Sequence variants of a minibinder against a DUF4157 domain-containing protein

The target is a DUF4157 domain-containing protein, modelled with the sequence: MVAAAKPDRFDALEAYVSELQEALGITIWKVTVIREASDVEAWADINPHEQAESAELRVSYDFWKQTPEHQREILAHEMLHIVTARLDQTVESLEEAFGKVAWAVYEPQYVNATERVVDHIAKVLAPNLPLPAFPKA

The starting design, a 77-residue minibinder, has the sequence: MSDEETLELFERHLPPEEAYRMLQRMANDPFGRYVLRVLSNVEPEFRPMAAFILMLMFMQYLWQKEEEEDRRTRRGR

Computed backbone of the complex, before any changes:
């Protein structure tokens, strides 16, 4: 960004995320949109900090190319990870009890199972959420 | 989905009396009714875990709602 353009797509994303938090009843959390493009293989990711009740949200370059309906679903999915953040942290704290071998088997299965359920809930939930409208780049 | 089916899902995660209270709380709140509708539209294979996640969402909503009421009261409004 060379000039201070009036609301860019990241400003719009921050506003839309706030709208989603209101709709999903999670406004106690502070979600910060990171302006750098994500190179993760997903369209977005979120990094919740359960004790601080804060989270960093990143979107990929490909996120901006998705339809508004799909962008809504992607973001609803990420917001649901805020809902499960405390559970996820509790499960992660079990690593020592499992030991390295059992944990290496268990952890990917937990992640996969929660991702599948969260994705399905997001698909069911998203049609009743507001649609985003992001400025073009 | 019937109330009995919903109670069975909640009872996987809560004692029976708490599952009943949770269902009553949801049914008496507009957001809770929305959450119940979402659960009923989830495919059956996902419902046990979805019920747990959706209960977590509703509990956070209730916590937030109580905090907002406390802030209004404290501001002397």
């Amino acid at each position: 960004m060379v000039a201070a353009a009036k609301p860019d797509r990241f400003d719009a994303l921050e506003a839309y995320v706030s709208e989603l938090q209101e709709a999903l009843g999670i406004t106690i959390w502070k979600v910060t949109v990171i302006r750098e493009a994500s190179d993760v293989e997903a369209w977005a990711d979120i990094n919740p900090h359960e004790q601080a009740e804060s989270a960093e949200l990143r979107v990929s370059y490909d996120f901006w190319k998705q339809t508004p309906e799909h962008q809504r679903e992607i973001l609803a999915h990420e917001m649901l990870h805020i809902v499960t953040a405390r559970l996820d942290q509790t499960v992660e704290s079990l690593e020592e009890a499992f030991g390295k071998v059992a944990w290496a088997v268990y952890e990917p299965q937990y992640v996969n199972a929660t991702e599948r359920v969260v994705d399905h809930i997001a698909k069911v939930l998203a049609p009743n959420l507001p649609l985003p409208a992001f400025p073009k780049a | 989905m019937s109330d009995e089916e919903t109670l069975e899902l909640f009872e996987r995660h809560l004692p029976p009396e708490e599952a009943y209270r949770m269902l009553q709380r949801m049914a008496n709140d507009p957001f809770g009714r929305y959450v119940l509708r979402v659960l009923s539209n989830v495919e059956p294979e996902f419902r046990p875990m979805a019920a747990f996640i959706l209960m977590l969402m509703f509990m956070q909503y209730l916590w937030q709602k109580e905090e907002e009421e406390d802030r209004r009261t404290r501001r002397g409004r």

All structures and all effects of sequence changes are computed predictions rather than measurements.

The first design has serine in place of binder Val42 and tyrosine in place of Phe46. With these substitutions introduced, predicted affinity falls below that of the starting design, which serves as the reference. Val42 lies in a loop against target His120, while Phe46, in the fourth helix, meets target Arg116, Val117 and His120. The variant cannot be placed reliably on the target. Adding hydroxyl groups to these nonpolar contacts may be unfavorable, but the two effects cannot be separated.

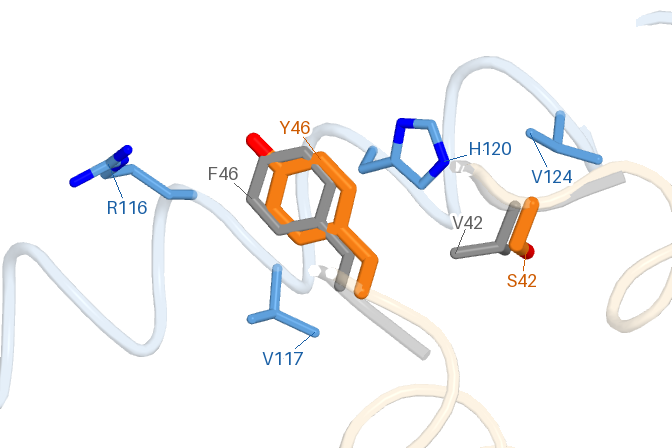
Serine in place of Val42 and tyrosine in place of Phe46 near target Arg116, Val117 and His120, with old side chains gray, new ones orange and target residues blue. These views use one predicted model apiece and draw its polar contacts as dashes; a bond that most other predictions lack is treated as absent in the text.

The variant with phenylalanine in place of binder Tyr34 and asparagine in place of Val42 is predicted to bind far worse than the reference. Tyr34, in the third helix, hydrogen-bonds to the backbone of target Leu125 and touches target Asn128. Phenylalanine lacks the hydroxyl for that bond, and asparagine again makes position 42 polar. Either could be responsible, and no dependable model of the complex emerges.

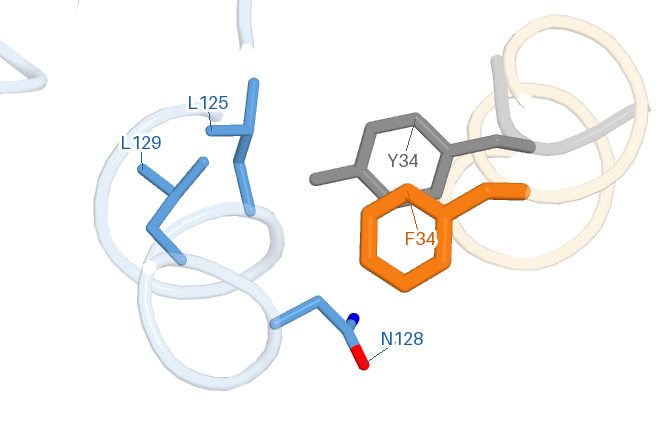
Phenylalanine in place of Tyr34, overlaid on the earlier design's pose, near target Leu125, Asn128 and Leu129.

In the design with valine in place of binder Met57, the modelled hold on the target is far weaker. Met57 extends from the fourth helix to target Val83, whereas the variant has no well-defined binding position. A short, branched valine probably cannot reach this hydrophobic surface, and it is also less suited to a helix.

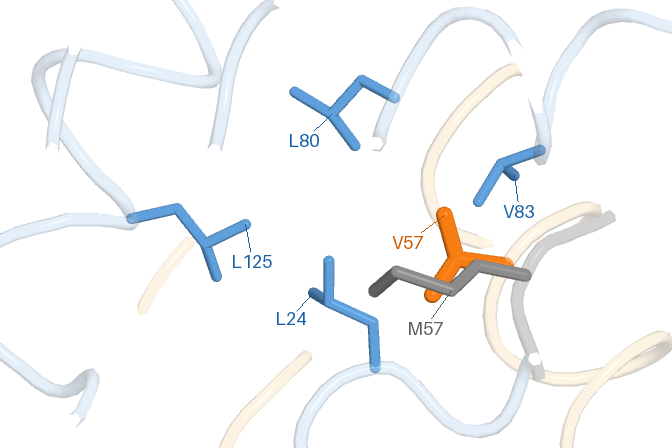
Valine in place of Met57, with target Leu24, Leu80, Val83 and Leu125.

Glycine in place of binder Gln64 is predicted to be a strongly affinity-enhancing change. Gln64, in the fourth helix, hydrogen-bonds to both the side chain and the backbone of target Thr27, while glycine makes no persistent contact. Elsewhere, binder Tyr61 gains a backbone-to-backbone hydrogen bond with target Gly25, and binder Glu45 loses its salt bridge to target Arg116. Removing the side chain may let the helix settle closer to the target loop, outweighing the lost bonds. This design becomes the reference.

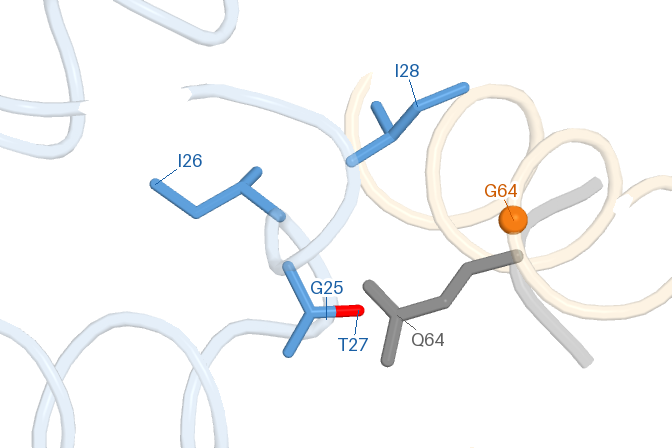
Glycine in place of Gln64, beside target Gly25, Ile26, Thr27 and Ile28.

Against the target, the variant with tryptophan in place of binder Ala50 is expected to perform far worse than the reference. Ala50 rests against target Ile121 from the fourth helix, between the contacts made by binder Phe46 and Ile53. The variant yields no trustworthy complex, plausibly because an indole ring cannot fit a space suited to a methyl group.

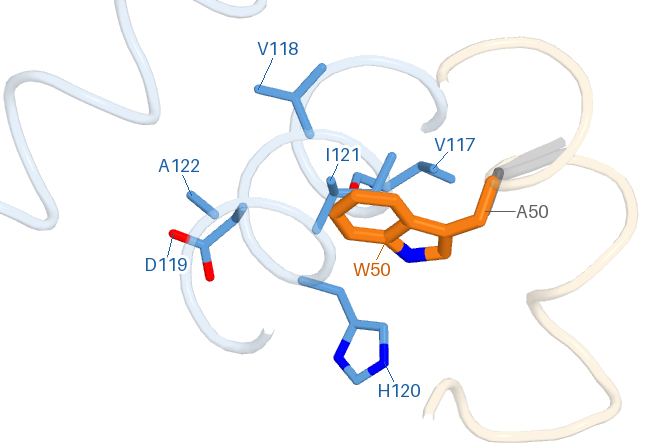
Tryptophan in place of Ala50, overlaid on the earlier design's pose, with target Val117 through Ala122.

With phenylalanine in place of binder Tyr34 and arginine in place of Glu67, predicted affinity rises. In the reference, Tyr34 contacts only target Leu125, and Phe34 meets target Asn128 as well. Arg67, in the fourth helix, keeps the contact with target Ile28 and adds a salt bridge to target Glu53, while binder Glu45 regains its bridge to target Arg116. The complementary charge is a plausible contributor, although neither substitution is tested alone. The result also suggests that Asn42 was the main liability when paired with Phe34 earlier. Both substitutions are carried forward.

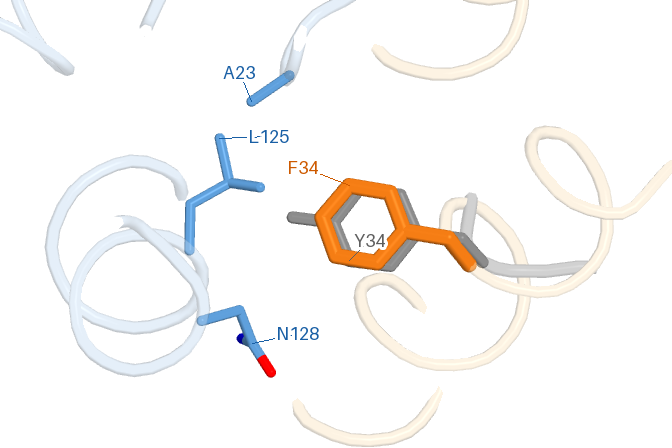
Phenylalanine in place of Tyr34, with target Ala23, Leu125 and Asn128.

The variant with glutamate in place of binder Trp63 is predicted to bind better. Trp63, in the fourth helix, only grazes target Ile28, whereas glutamate lies against it. The new carboxylate is also near target Glu53, which should be repulsive, so the contacts explain the gain only in part. This design becomes the reference.

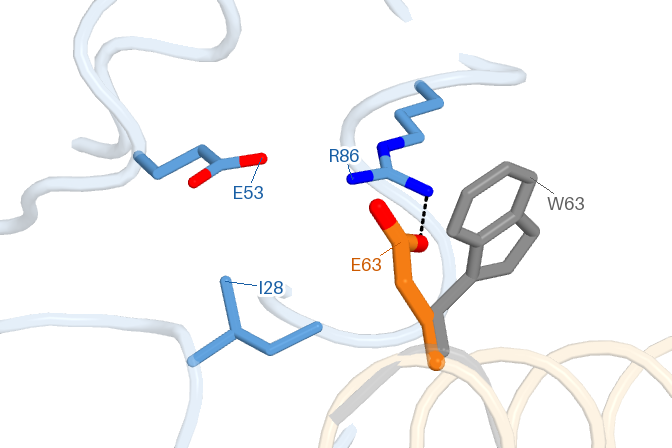
Glutamate in place of Trp63, with target Ile28, Glu53 and Arg86.

In the design with aspartate in place of binder Glu43 and asparagine in place of Gln60, the computed hold on the target is essentially unchanged. Loop residue 43 keeps its backbone hydrogen bond and its contact with target His120. Gln60, in the fourth helix, hydrogen-bonds to target Trp29 and the backbone of target Val83, while the shorter asparagine instead touches target Ile26. That contact, with a new one between binder Met49 and target Ala113, may offset the lost bonds. The reference is retained.

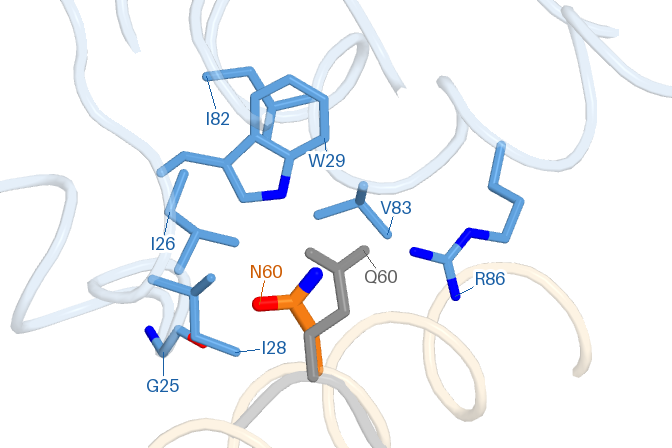
Asparagine in place of Gln60, with target residues including Ile26, Trp29 and Val83.

Tyrosine in place of binder Asn41, together with glutamine in place of Glu43, is predicted to be affinity-neutral. Asn41, at the end of the third helix, scarcely reaches target Val124. Tyrosine makes fuller contact there, and Gln43 preserves the interactions with target His120. The added packing brings no evident benefit, and neither substitution is kept.

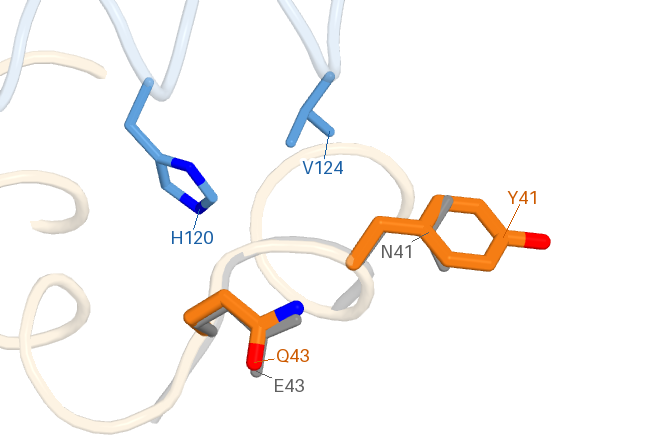
Tyrosine in place of Asn41 and glutamine in place of Glu43, with target His120 and Val124.

The variant with arginine in place of binder Glu43 is expected to perform on par with the reference. The hydrogen bond and packing with target His120 both survive the charge reversal, suggesting that charge matters little here.

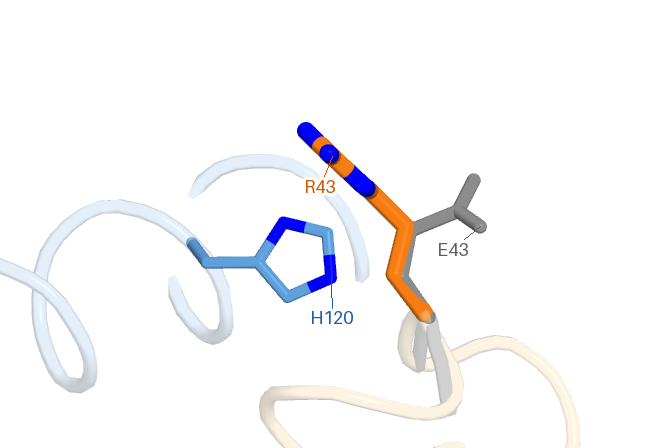
Arginine in place of Glu43, beside target His120.

With aspartate alone in place of binder Glu43, predicted affinity holds steady. The shorter side chain leaves the interactions with target His120 intact. This implies that Asn60, its earlier partner, is also roughly neutral.

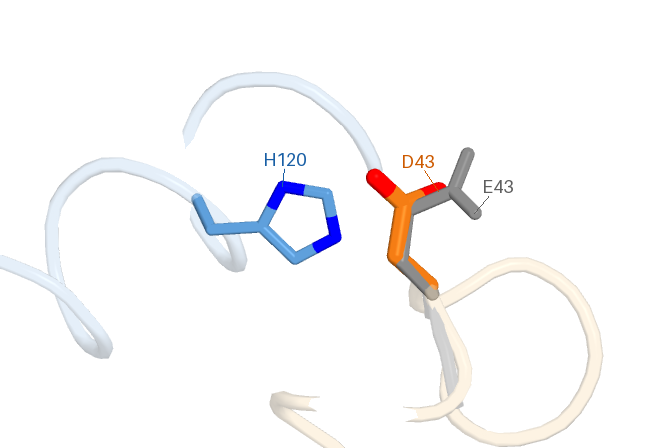
Aspartate in place of Glu43, beside target His120.

The variant with leucine in place of binder Glu43 is predicted to bind about as well as the reference. Leucine engages target His120 in the same way, and binder Met49 picks up a contact with target Ala113. Neither that contact nor the added hydrophobicity appears to help.

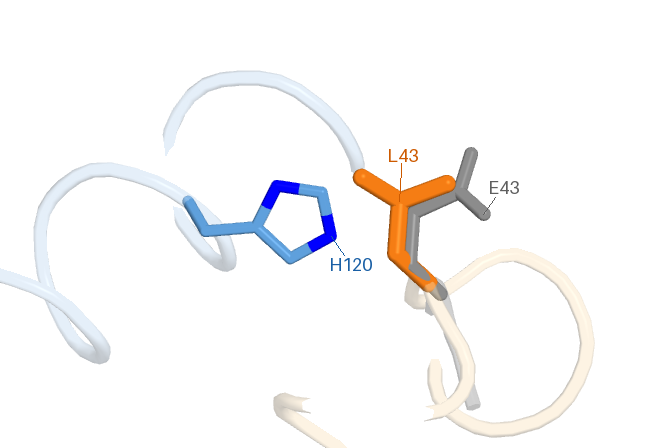
Leucine in place of Glu43, beside target His120.

In the design with phenylalanine in place of both binder Asn41 and Gly64, the modelled hold on the target is weaker. Phe41, like asparagine, only brushes target Val124. Phe64 lies against target Thr27 and Ile28, where glycine has just a marginal contact with the latter. Because an aromatic residue was tolerated at position 41, the likelier cause is bulk at position 64, which may hold the helix away from the target loop.

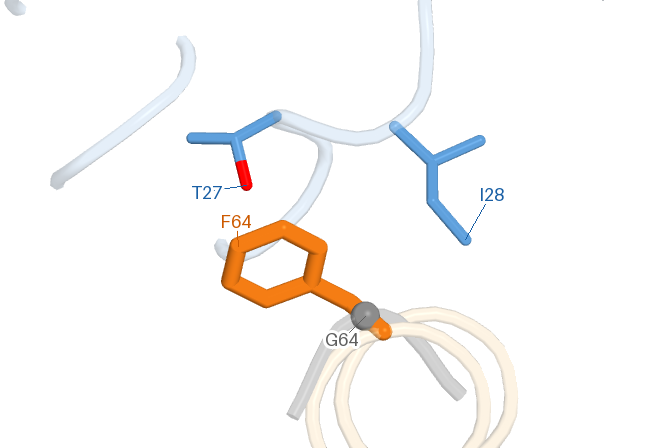
Phenylalanine in place of Gly64, with target Thr27 and Ile28.

Isoleucine in place of binder Ala50, combined with lysine in place of Gln60, is predicted to be a strongly affinity-reducing change. No reliable bound arrangement is obtained. Isoleucine may crowd target Ile121, as proposed for tryptophan, while lysine may not reproduce the glutamine's hydrogen bonds to target Trp29 and Val83. Their separate contributions are unresolved.

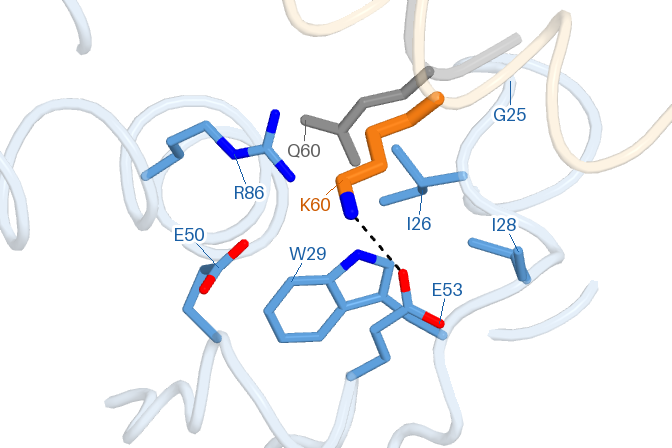
Lysine in place of Gln60, with target residues including Ile26, Trp29, Glu53 and Arg86.

Against the target, the variant with alanine in place of binder Glu43 is expected to match the reference. Alanine gives up the packing against target His120 but retains the backbone hydrogen bond, so the side chain appears dispensable. The reference keeps Glu43.

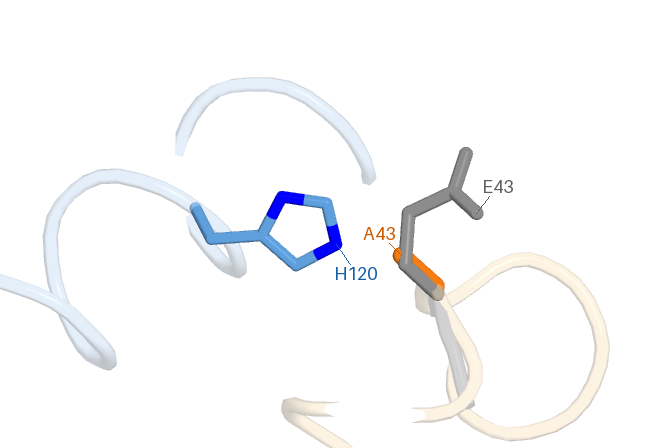
Alanine in place of Glu43, beside target His120.

With tryptophan in place of binder Phe31 and valine in place of Ile53, predicted affinity falls. In the third helix, Trp31 keeps the contacts with target Leu24 and Gly25, and it also touches target Ala23 and hydrogen-bonds to its backbone. In the fourth helix, Val53 still meets target Thr84 and Ile121 but loses target Val117, while binder Met49 gains target Ala113. Poorer hydrophobic packing at position 53 may outweigh these additions, although a cost from the larger ring at position 31 cannot be excluded.

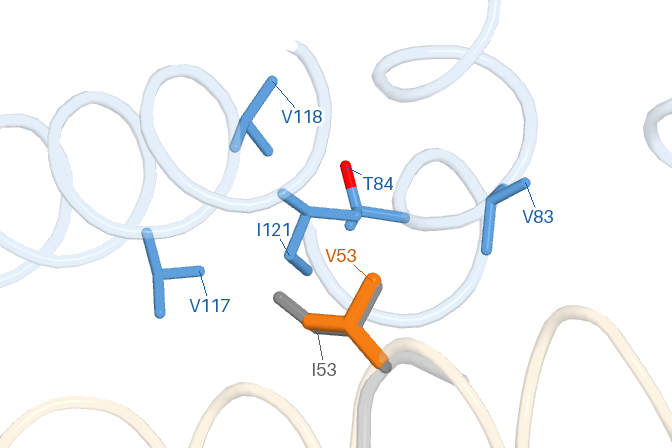
Valine in place of Ile53, with target residues including Thr84, Val117 and Ile121.

The best design overall carries Phe34, Glu63, Gly64 and Arg67. Its interface is modelled with confidence, and it is predicted to bind far better than the starting design. Its sequence is: MSDEETLELFERHLPPEEAYRMLQRMANDPFGRFVLRVLSNVEPEFRPMAAFILMLMFMQYLEGKEREEDRRTRRGR

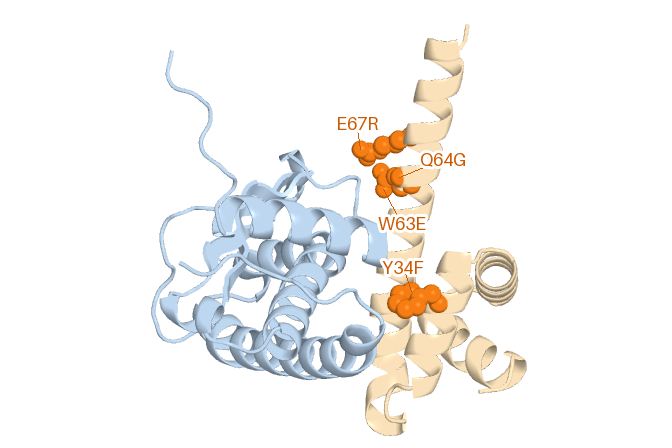
The final complex, with the target pale blue, the binder pale orange and side chains that differ from the start as orange spheres.

The predictions favor a largely hydrophobic binder face against the target's helices. Binder Phe46, Met49, Ala50 and Ile53 cover the surface around target Val117 and Ile121, Phe52 meets target Leu87, and Met57 spans target Leu24 and Val83. Alongside them, binder Phe31 contacts target Leu24, Phe34 and Val38 meet target Leu125, and Val42 lies against target His120. The preferred side chains are small at position 50 and long and nonpolar at 57. Paired substitutions suggest, less directly, keeping Val42 and Ile53.

Beside the target loop from Gly25 to Trp29, the predictions favor glycine at binder position 64, glutamate over tryptophan at 63, and an arginine at 67 that can pair with target Glu53, the last tested only together with Phe34. Binder position 60 accepts either glutamine or asparagine, and position 43, which bonds through its backbone, tolerates every side chain tried. The changes to avoid are added bulk at 50 and valine at 57, and probably also a large residue at 64 or a polar one at 42.